How does a small protein get a grip on a site that offers two kinds of chemistry side by side? One part is the edge of a beta strand, whose backbone needs hydrogen bond partners and whose side chains include several lysines. The other is a helix, where greasy leucines sit among small and polar residues. A binder has to match the geometry of the strand while covering the helix without burying an unpaired charge.

The site belongs to an F-box/FBD/LRR-repeat protein, At1g13570-like, from the Solanaceae, and the sequence used here may be just one domain of it. All the structures are computed, and every effect on binding is a call based on how a structure prediction model rates the interface, with nothing measured.

The target: MLSTSPLSLKIIKLKGVNFMDFGQISLAASLIRRATNLQELHIEASTVKLNQEQVSGYLELLDCITFPLSKLHLVKLTNISAFDPEFGFIRFLLLSSPSLVTMSILEHPQLEAEKALNIVRKLLQLRPPSAASIDFSRGSKNLKK

The starting binder, a 63-residue minibinder: SIETLVVESIQRLTDTVYLLKVDPIIEEDGITRIFELDVIGIKSKKGKVLSMDPRLIRERELN

Computed backbone of the complex, before any changes:
Amino acid sequence: MLSTSPLSLKIIKLKGVNFMDFGQISLAASLIRRATNLQELHIEASTVKLNQEQVSGYLELLDCITFPLSKLHLVKLTNISAFDPEFGFIRFLLLSSPSLVTMSILEHPQLEAEKALNIVRKLLQLRPPSAASIDFSRGSKNLKK
Amino acid sequence: SIETLVVESIQRLTDTVYLLKVDPIIEEDGITRIFELDVIGIKSKKGKVLSMDPRLIRERELN
Repeated sequence: MLSTSPLSLKIIKLKGVNFMDFGQISLAASLIRRATNLQELHIEASTVKLNQEQVSGYLELLDCITFPLSKLHLVKLTNISAFDPEFGFIRFLLLSSPSLVTMSILEHPQLEAEKALNIVRKLLQLRPPSAASIDFSRGSKNLKK
Repeated sequence: SIETLVVESIQRLTDTVYLLKVDPIIEEDGITRIFELDVIGIKSKKGKVLSMDPRLIRERELN
């Protein structure tokens, strides 16, 4: 059953994703691409710098407009620290999701205000195909769920 | 059918091989599964695209 097809998937939740690890991003993108009926995507980041740089292939992943996420309505990203690969993935989701209604970004508690402002500036330069509401929240006090 | 997929963890084993611990929420069997996947091309020369079709090496149930 599980090993047959992701076509039935409406919700994907990914925990502990290190966005500095391009293998993890490639796997996440593969799951998302195969889930053609996906409606909600939740990603909890655990991004830490690696000893080796893995930047080159990530930019080319961002050019993957060839698989629009036509049913994706909701994206929730938590523990975002505004690393370049994190922004790149946010940009990819915004540009590939014409039906997106809401993108909720919960900032890592240690994210500095200057870095948060820079990501907002970069987002304002995009022309996403949807009129999605983008919500940035500081997670200085995280209520347990 | 399975509508929700939870990937509880992604663990890097080698430069290209990863383990995904998957816990589907639909109660058909409730069995957590581990997928060992080869992500070909993640260590490419500058400008090369990472593979979008990882190769399954092994799937096993977590008991």

In the starting model, the binder's first strand pairs with the target's edge, with Glu3, Leu5 and Val7 making backbone hydrogen bonds along the stretch from target Lys10 to Lys15. Binder Tyr18, Leu20, Leu37, Val39 and Pro54 gather around Leu27 on the target helix, and binder Asp53 forms salt bridges with target Arg33 and Arg34. Each design adds a swap or two to the baseline, meaning the best design so far, and is judged against it.

The first design combines S9N in the binder's first strand with Y18L in its second, and predicted affinity falls. Position 9 only grazes target Lys15, whether it is serine or asparagine. Tyr18 does more, lying against target Asp21, Gly23, Gln24 and Leu27 and hydrogen bonding to Asp21. Leucine keeps the helix contacts but has no hydroxyl, and it loses Asp21 altogether. The binder shifts, and its Asp53 lets go of target Arg33. The missing tyrosine is the likelier cause, though the swaps are not tested separately.

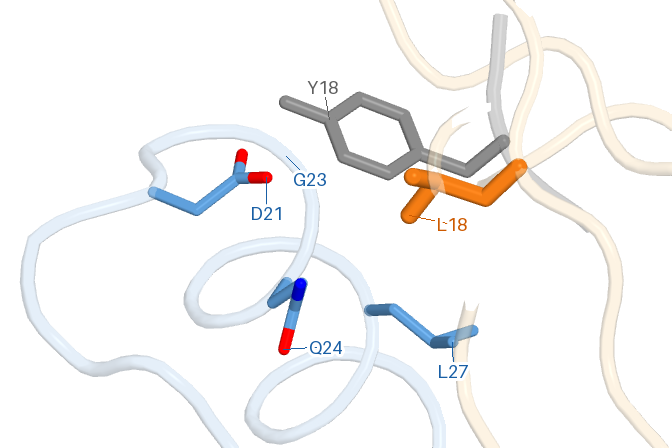
Y18L beside target Asp21, Gly23, Gln24 and Leu27, with the old side chain in gray, the new one in orange and the target's residues in blue. In every panel, a dashed line is a polar contact in that particular model; the text goes by what most predictions agree on, which may be fewer bonds.

K48R, in a binder loop, is predicted to be neutral. The lysine just brushes target Gly57, and the arginine finds no lasting partner. Trading one positive charge for another at the fringe seems to matter little, and the baseline stays.

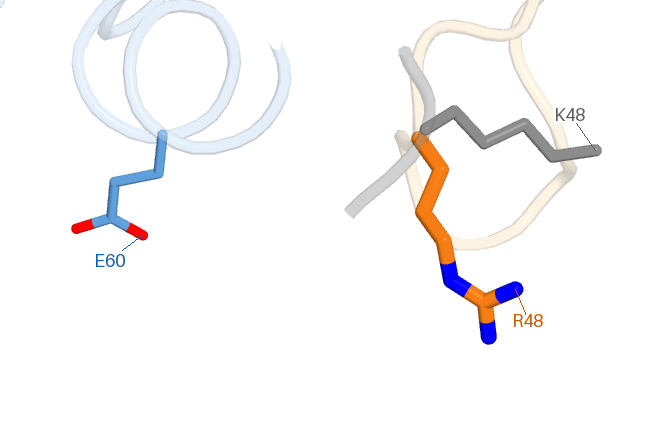
K48R, shown with target Glu60.

Pairing R12G with R33L, in the binder's first and third strands, gives a predicted loss. Arg12 had only a faint contact with target Asp21, and binder position 33 has no steady contact before or after. Yet the pose moves: Tyr18 stops packing against target Asp21 and Gln24, and Val39 leaves Leu27. Glycine is a poor strand former, so it may loosen the sheet that holds these residues in place.

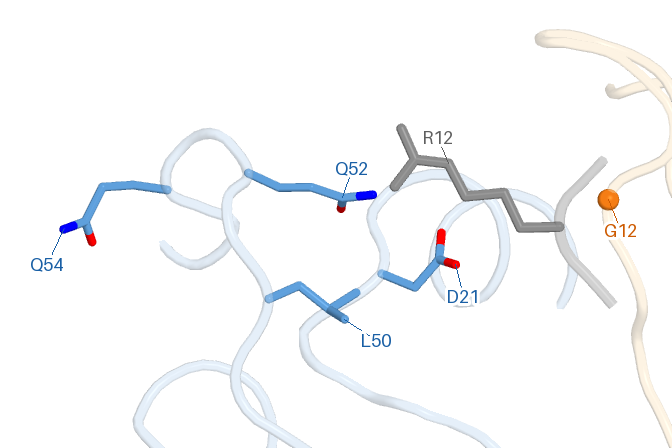
R12G, with target Asp21, Leu50, Gln52 and Gln54.

E8Y together with Y18R is predicted to destabilize the complex. The new Tyr8 rests on target Lys15, which the glutamate hardly reached, but Arg18 keeps none of the old tyrosine's contacts, and the binder adopts a different pose. Arginine might look like a natural partner for target Asp21, but no such pair forms. Both replacements at position 18 hint that a flat ring with a hydroxyl tip suits this half-polar, half-greasy spot.

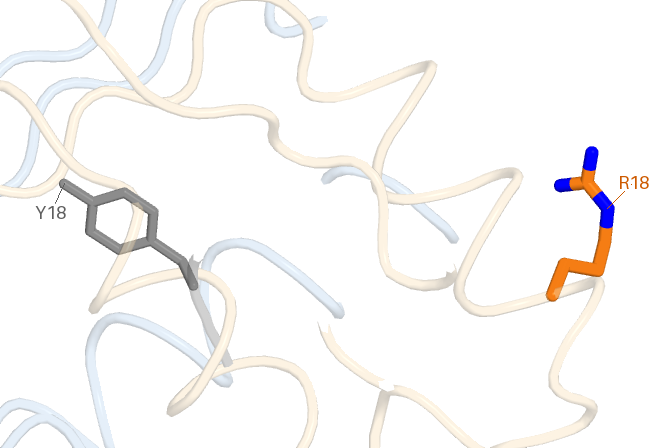
Y18R, with the old binder laid onto the new pose and no target residue near enough to draw.

With V6I and I10F, both in the binder's first strand, predicted affinity rises. Ile6 lies against target Lys13 much as the valine did. The larger change is at position 10, where isoleucine touched only target Gln24 and phenylalanine reaches Leu14, Val17, Gln24 and Leu27. The ring spans the hydrophobic gap between the target's strand and helix, which plausibly explains the gain, although Ile6 may contribute. The pose adjusts and binder Leu20 eases off Leu27. Both swaps go into the new baseline.

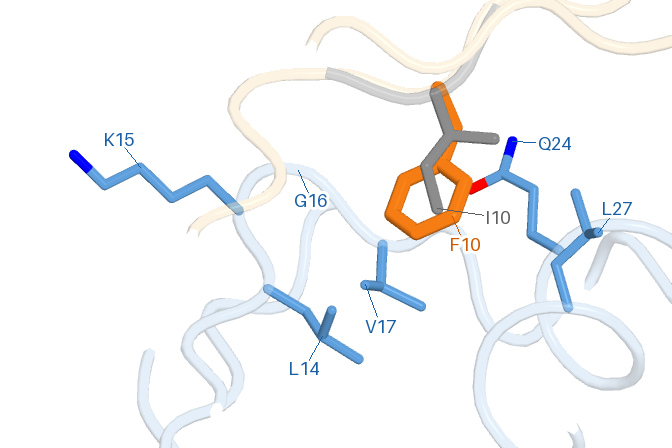
I10F among target Leu14, Lys15, Gly16, Val17, Gln24 and Leu27.

E3Y plus F35W, in the first and third strands, leaves predicted affinity about where it was. Tyr3 gives up the glutamate's salt bridge to target Lys10 and leans on Ser8 and Leu9, while the backbone hydrogen bonds to Lys10 and Ile11 survive. Trp35 loses the phenylalanine's contact with target Leu2 and only skims Leu31. Elsewhere, binder Ile42 picks up target Tyr58 and Phe10 slips off Leu14, among other exchanges. The trades appear to cancel, and neither swap is kept.

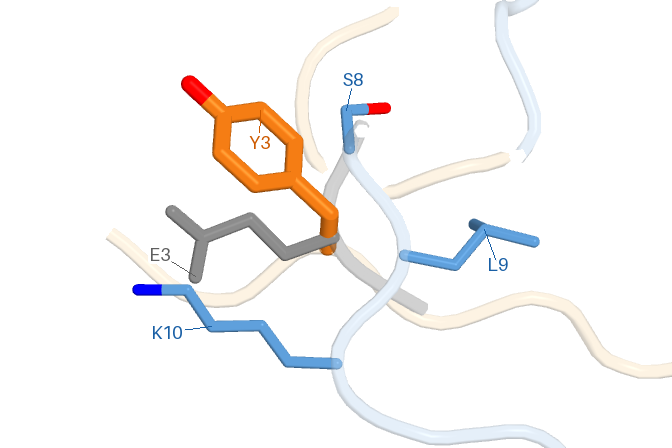
E3Y next to target Ser8, Leu9 and Lys10.

When E3Y is combined with M52Y, the predicted loss is large. The model cannot place the binder with confidence, so there are no new contacts to read. Since Tyr3 was tolerated alongside Trp35, suspicion falls on position 52 in the fourth strand, where the methionine had a backbone hydrogen bond with target Ser30. A rigid ring may fit poorly against the helix where a flexible chain can adapt.

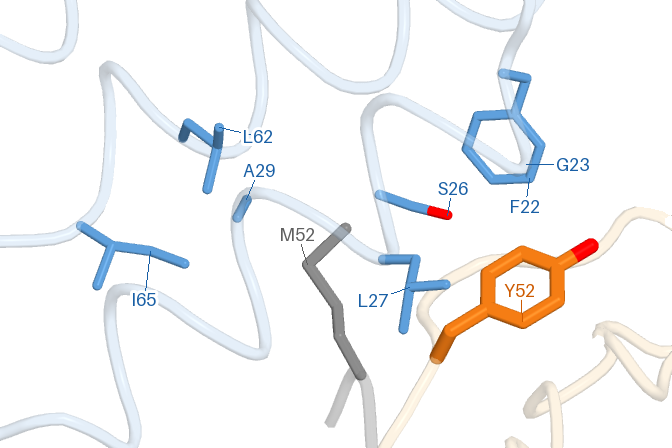
M52Y, with target Phe22, Gly23, Ser26, Leu27, Ala29, Leu62 and Ile65.

L20I, in the second strand, is predicted to be strongly deleterious, and it too leaves no reliable pose. Binder Leu20 makes only glancing contact with target Leu27 and Leu31 in the baseline, so lost contacts do not explain the result. Moving the side chain's branch closer to the backbone might upset the binder's own packing.

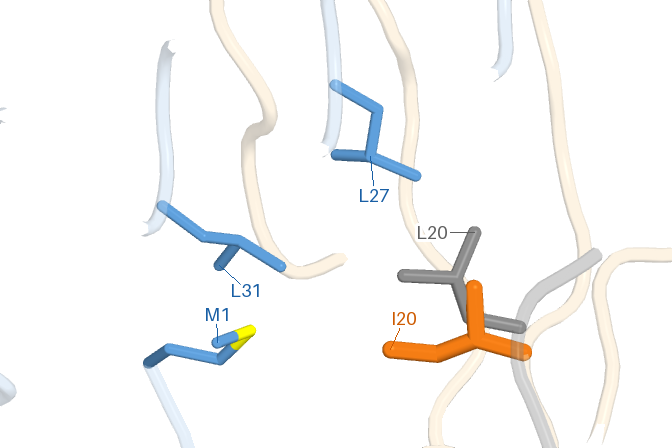
L20I near target Met1, Leu27 and Leu31.

Predicted affinity falls sharply with I6W and F10N, and the binder's position becomes uncertain. Asparagine puts a small polar amide where the phenyl ring covered target Leu14, Val17 and Leu27. Tryptophan adds considerable bulk beside target Lys13, where valine and isoleucine both fit. Either could be responsible.

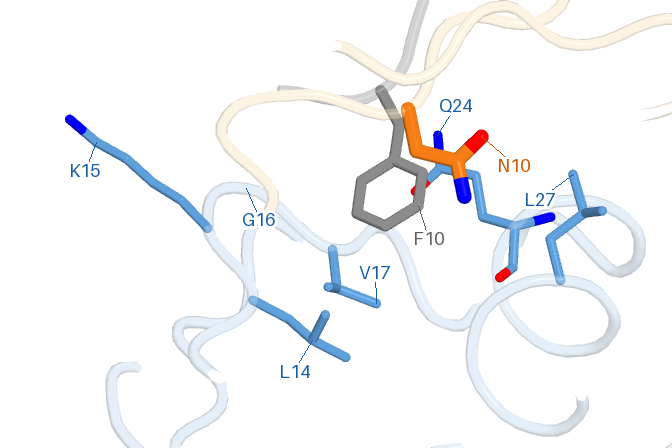
F10N, with target Leu14, Lys15, Gly16, Val17, Gln24 and Leu27.

P54I, in the fourth strand, is a predicted loss. The proline sat on target Leu27 and Ser30, whereas the isoleucine ends up against Leu2 as the binder moves. Binder Lys43 and Val49 gain contacts on the helix, but Phe10 comes away from target Leu14 and Leu27, and Leu37 also leaves Leu27. Proline's compact, rigid ring may help set the angle at which the binder meets the helix.

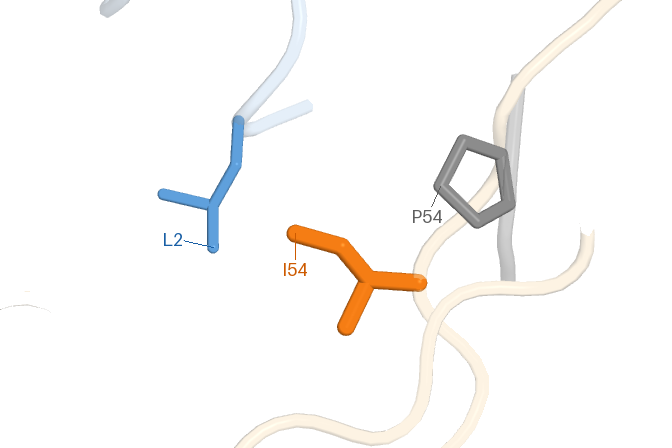
P54I and target Leu2, with the old binder superimposed on the new pose.

V49I in a loop and E59T in the fourth strand are together predicted to destabilize the complex. Val49 was only just in reach of target Leu61, and Ile49 settles on Phe22 instead, while Thr59 drops the glutamate's faint contact with target Ser3. In the shifted pose, binder Leu20 regains Leu27 but Pro54 loses it. The added hydrophobic contacts apparently do not pay for the rearrangement.

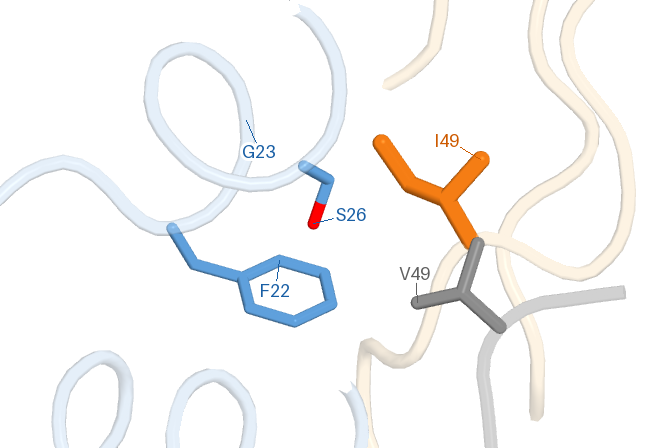
V49I by target Phe22, Gly23 and Ser26, with the old binder laid onto the new pose.

The design with L37M and L56S also sees predicted affinity fall. In the third strand, Leu37 packed against target Met1 and Leu27, and the methionine moves over to Gly23 and Ser26, which offer less hydrophobic surface. In the fourth, Ser56 loses the leucine's light touch on target Met1. Again the pose shifts and binder Pro54 parts from Leu27.

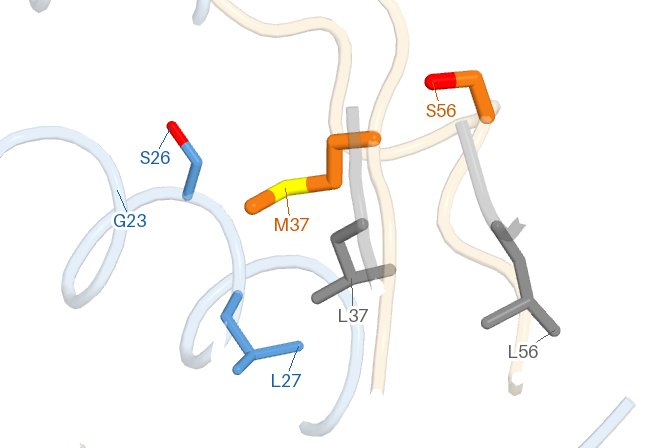
L37M and L56S, with target Gly23, Ser26 and Leu27 and the old binder overlaid on the new pose.

G47F is predicted to be deleterious. The loop glycine had no steady contact, and the phenylalanine lands on target Gly23, Ser26 and Leu27, which looks attractive in isolation. But the binder moves, its Ile2 rearranges around target Leu7 and Ser8, and Phe10 loses Leu14 and Leu27. The new ring seems to win its place at the expense of the existing one, and the loop may also miss glycine's flexibility.

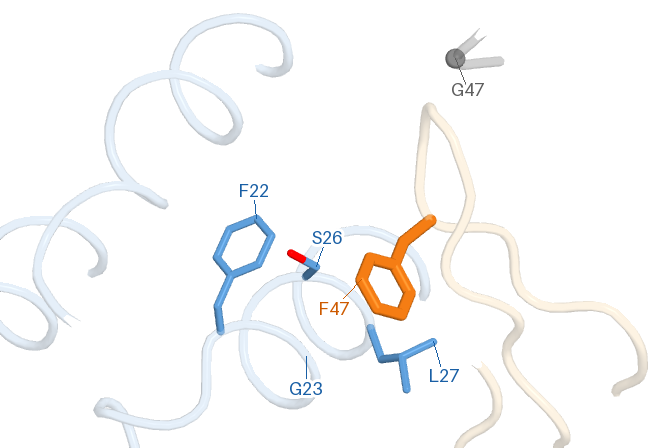
G47F against target Gly23, Ser26 and Leu27, with the old binder laid onto the new pose.

L56T on its own brings a predicted loss. Like serine before it, threonine loses the marginal contact with target Met1, and binder Pro54 comes off Leu27, which Met52 now touches. Because both small polar replacements coincide with that change, Leu56 may serve mainly to support the neighboring stretch of binder.

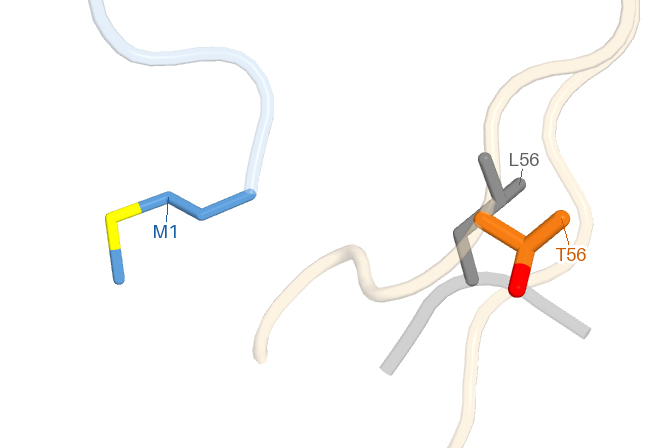
L56T, shown with target Met1.

D53E, in the fourth strand, is predicted to destabilize the complex severely. The charge is unchanged and the side chain is only a methylene longer, but its salt bridge moves from target Arg33 to Arg34. That switch hardly accounts for so large an effect, and the contacts offer no further explanation.

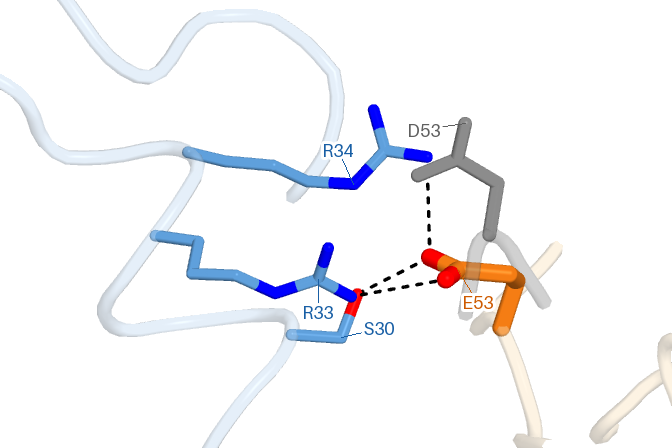
D53E beside target Ser30, Arg33 and Arg34.

K43V, in the third strand, yields a large predicted gain. The lysine had no stable contact, while the valine packs onto target Gly23 and Leu27. Having no side chain, Gly23 leaves a shallow patch on the helix that should suit a short hydrophobic group better than a long charged one, and valine also favors strands. The binder reseats itself, so that Gly47 makes a backbone hydrogen bond to target Ser26 and Val49 rests on Ser26 and Leu27. Binder Phe10, Leu37 and Val39 all give up Leu27, showing that this leucine can be covered in more than one way. Val43 joins the baseline.

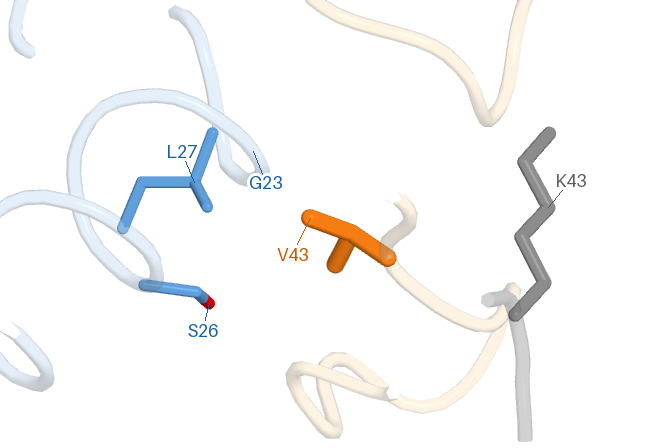
K43V against target Gly23, Ser26 and Leu27, with the old binder superimposed on the new pose.

E59Y is predicted to be neutral. Neither side chain engages the target from this spot in the fourth strand, and binder Leu37 losing target Leu2 has no evident cost. The swap is not carried forward.

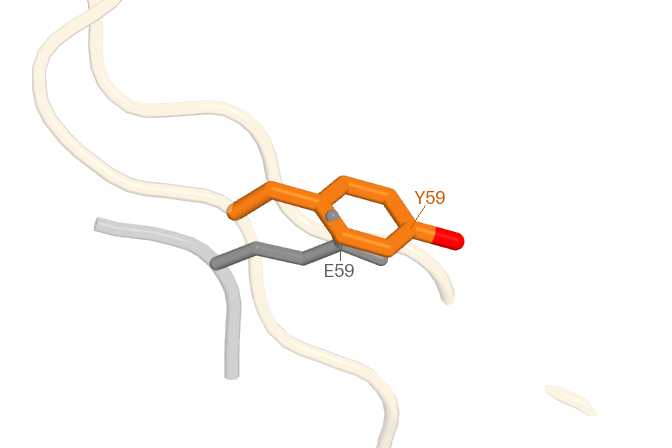
E59Y, with no target residue close enough to be shown.

The best design overall carries V6I, I10F and K43V. Its predicted affinity is far above that of the starting binder, and its interface is modelled with confidence.

The final sequence: SIETLIVESFQRLTDTVYLLKVDPIIEEDGITRIFELDVIGIVSKKGKVLSMDPRLIRERELN

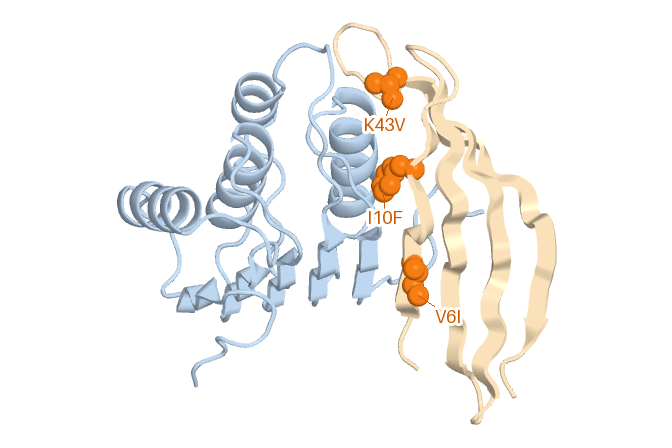
The whole final complex, with the target in pale blue, the binder in pale orange and the side chains that differ from the start as orange spheres.

For this target, the predictions favor a binder that pairs with the exposed strand and fits closely over the helix. Along the strand, binder positions 3, 5 and 7 supply backbone hydrogen bonds, a modest branched side chain at 6 lies against target Lys13 and Lys15, and Glu8 forms a salt bridge with Lys15. Between strand and helix, the models prefer phenylalanine at 10 to cover target Leu14 and Val17, and tyrosine at 18 to pack on the helix while hydrogen bonding to Asp21 and the backbone of Gly23. On the helix, they favor compact or flexible hydrophobic residues around target Leu27, namely Val43, Val49 and Met52, with Gly47 bonding to Ser26.

The predictions argue against extra rings at binder positions 47 and probably 52, and against small polar residues at 56 and probably 10. They also favor keeping Leu20, Asp53 and Pro54, even though none is a notable contact in the final model. Even a conservative swap can carry a large predicted cost here, and a new contact has to be weighed against whatever it displaces.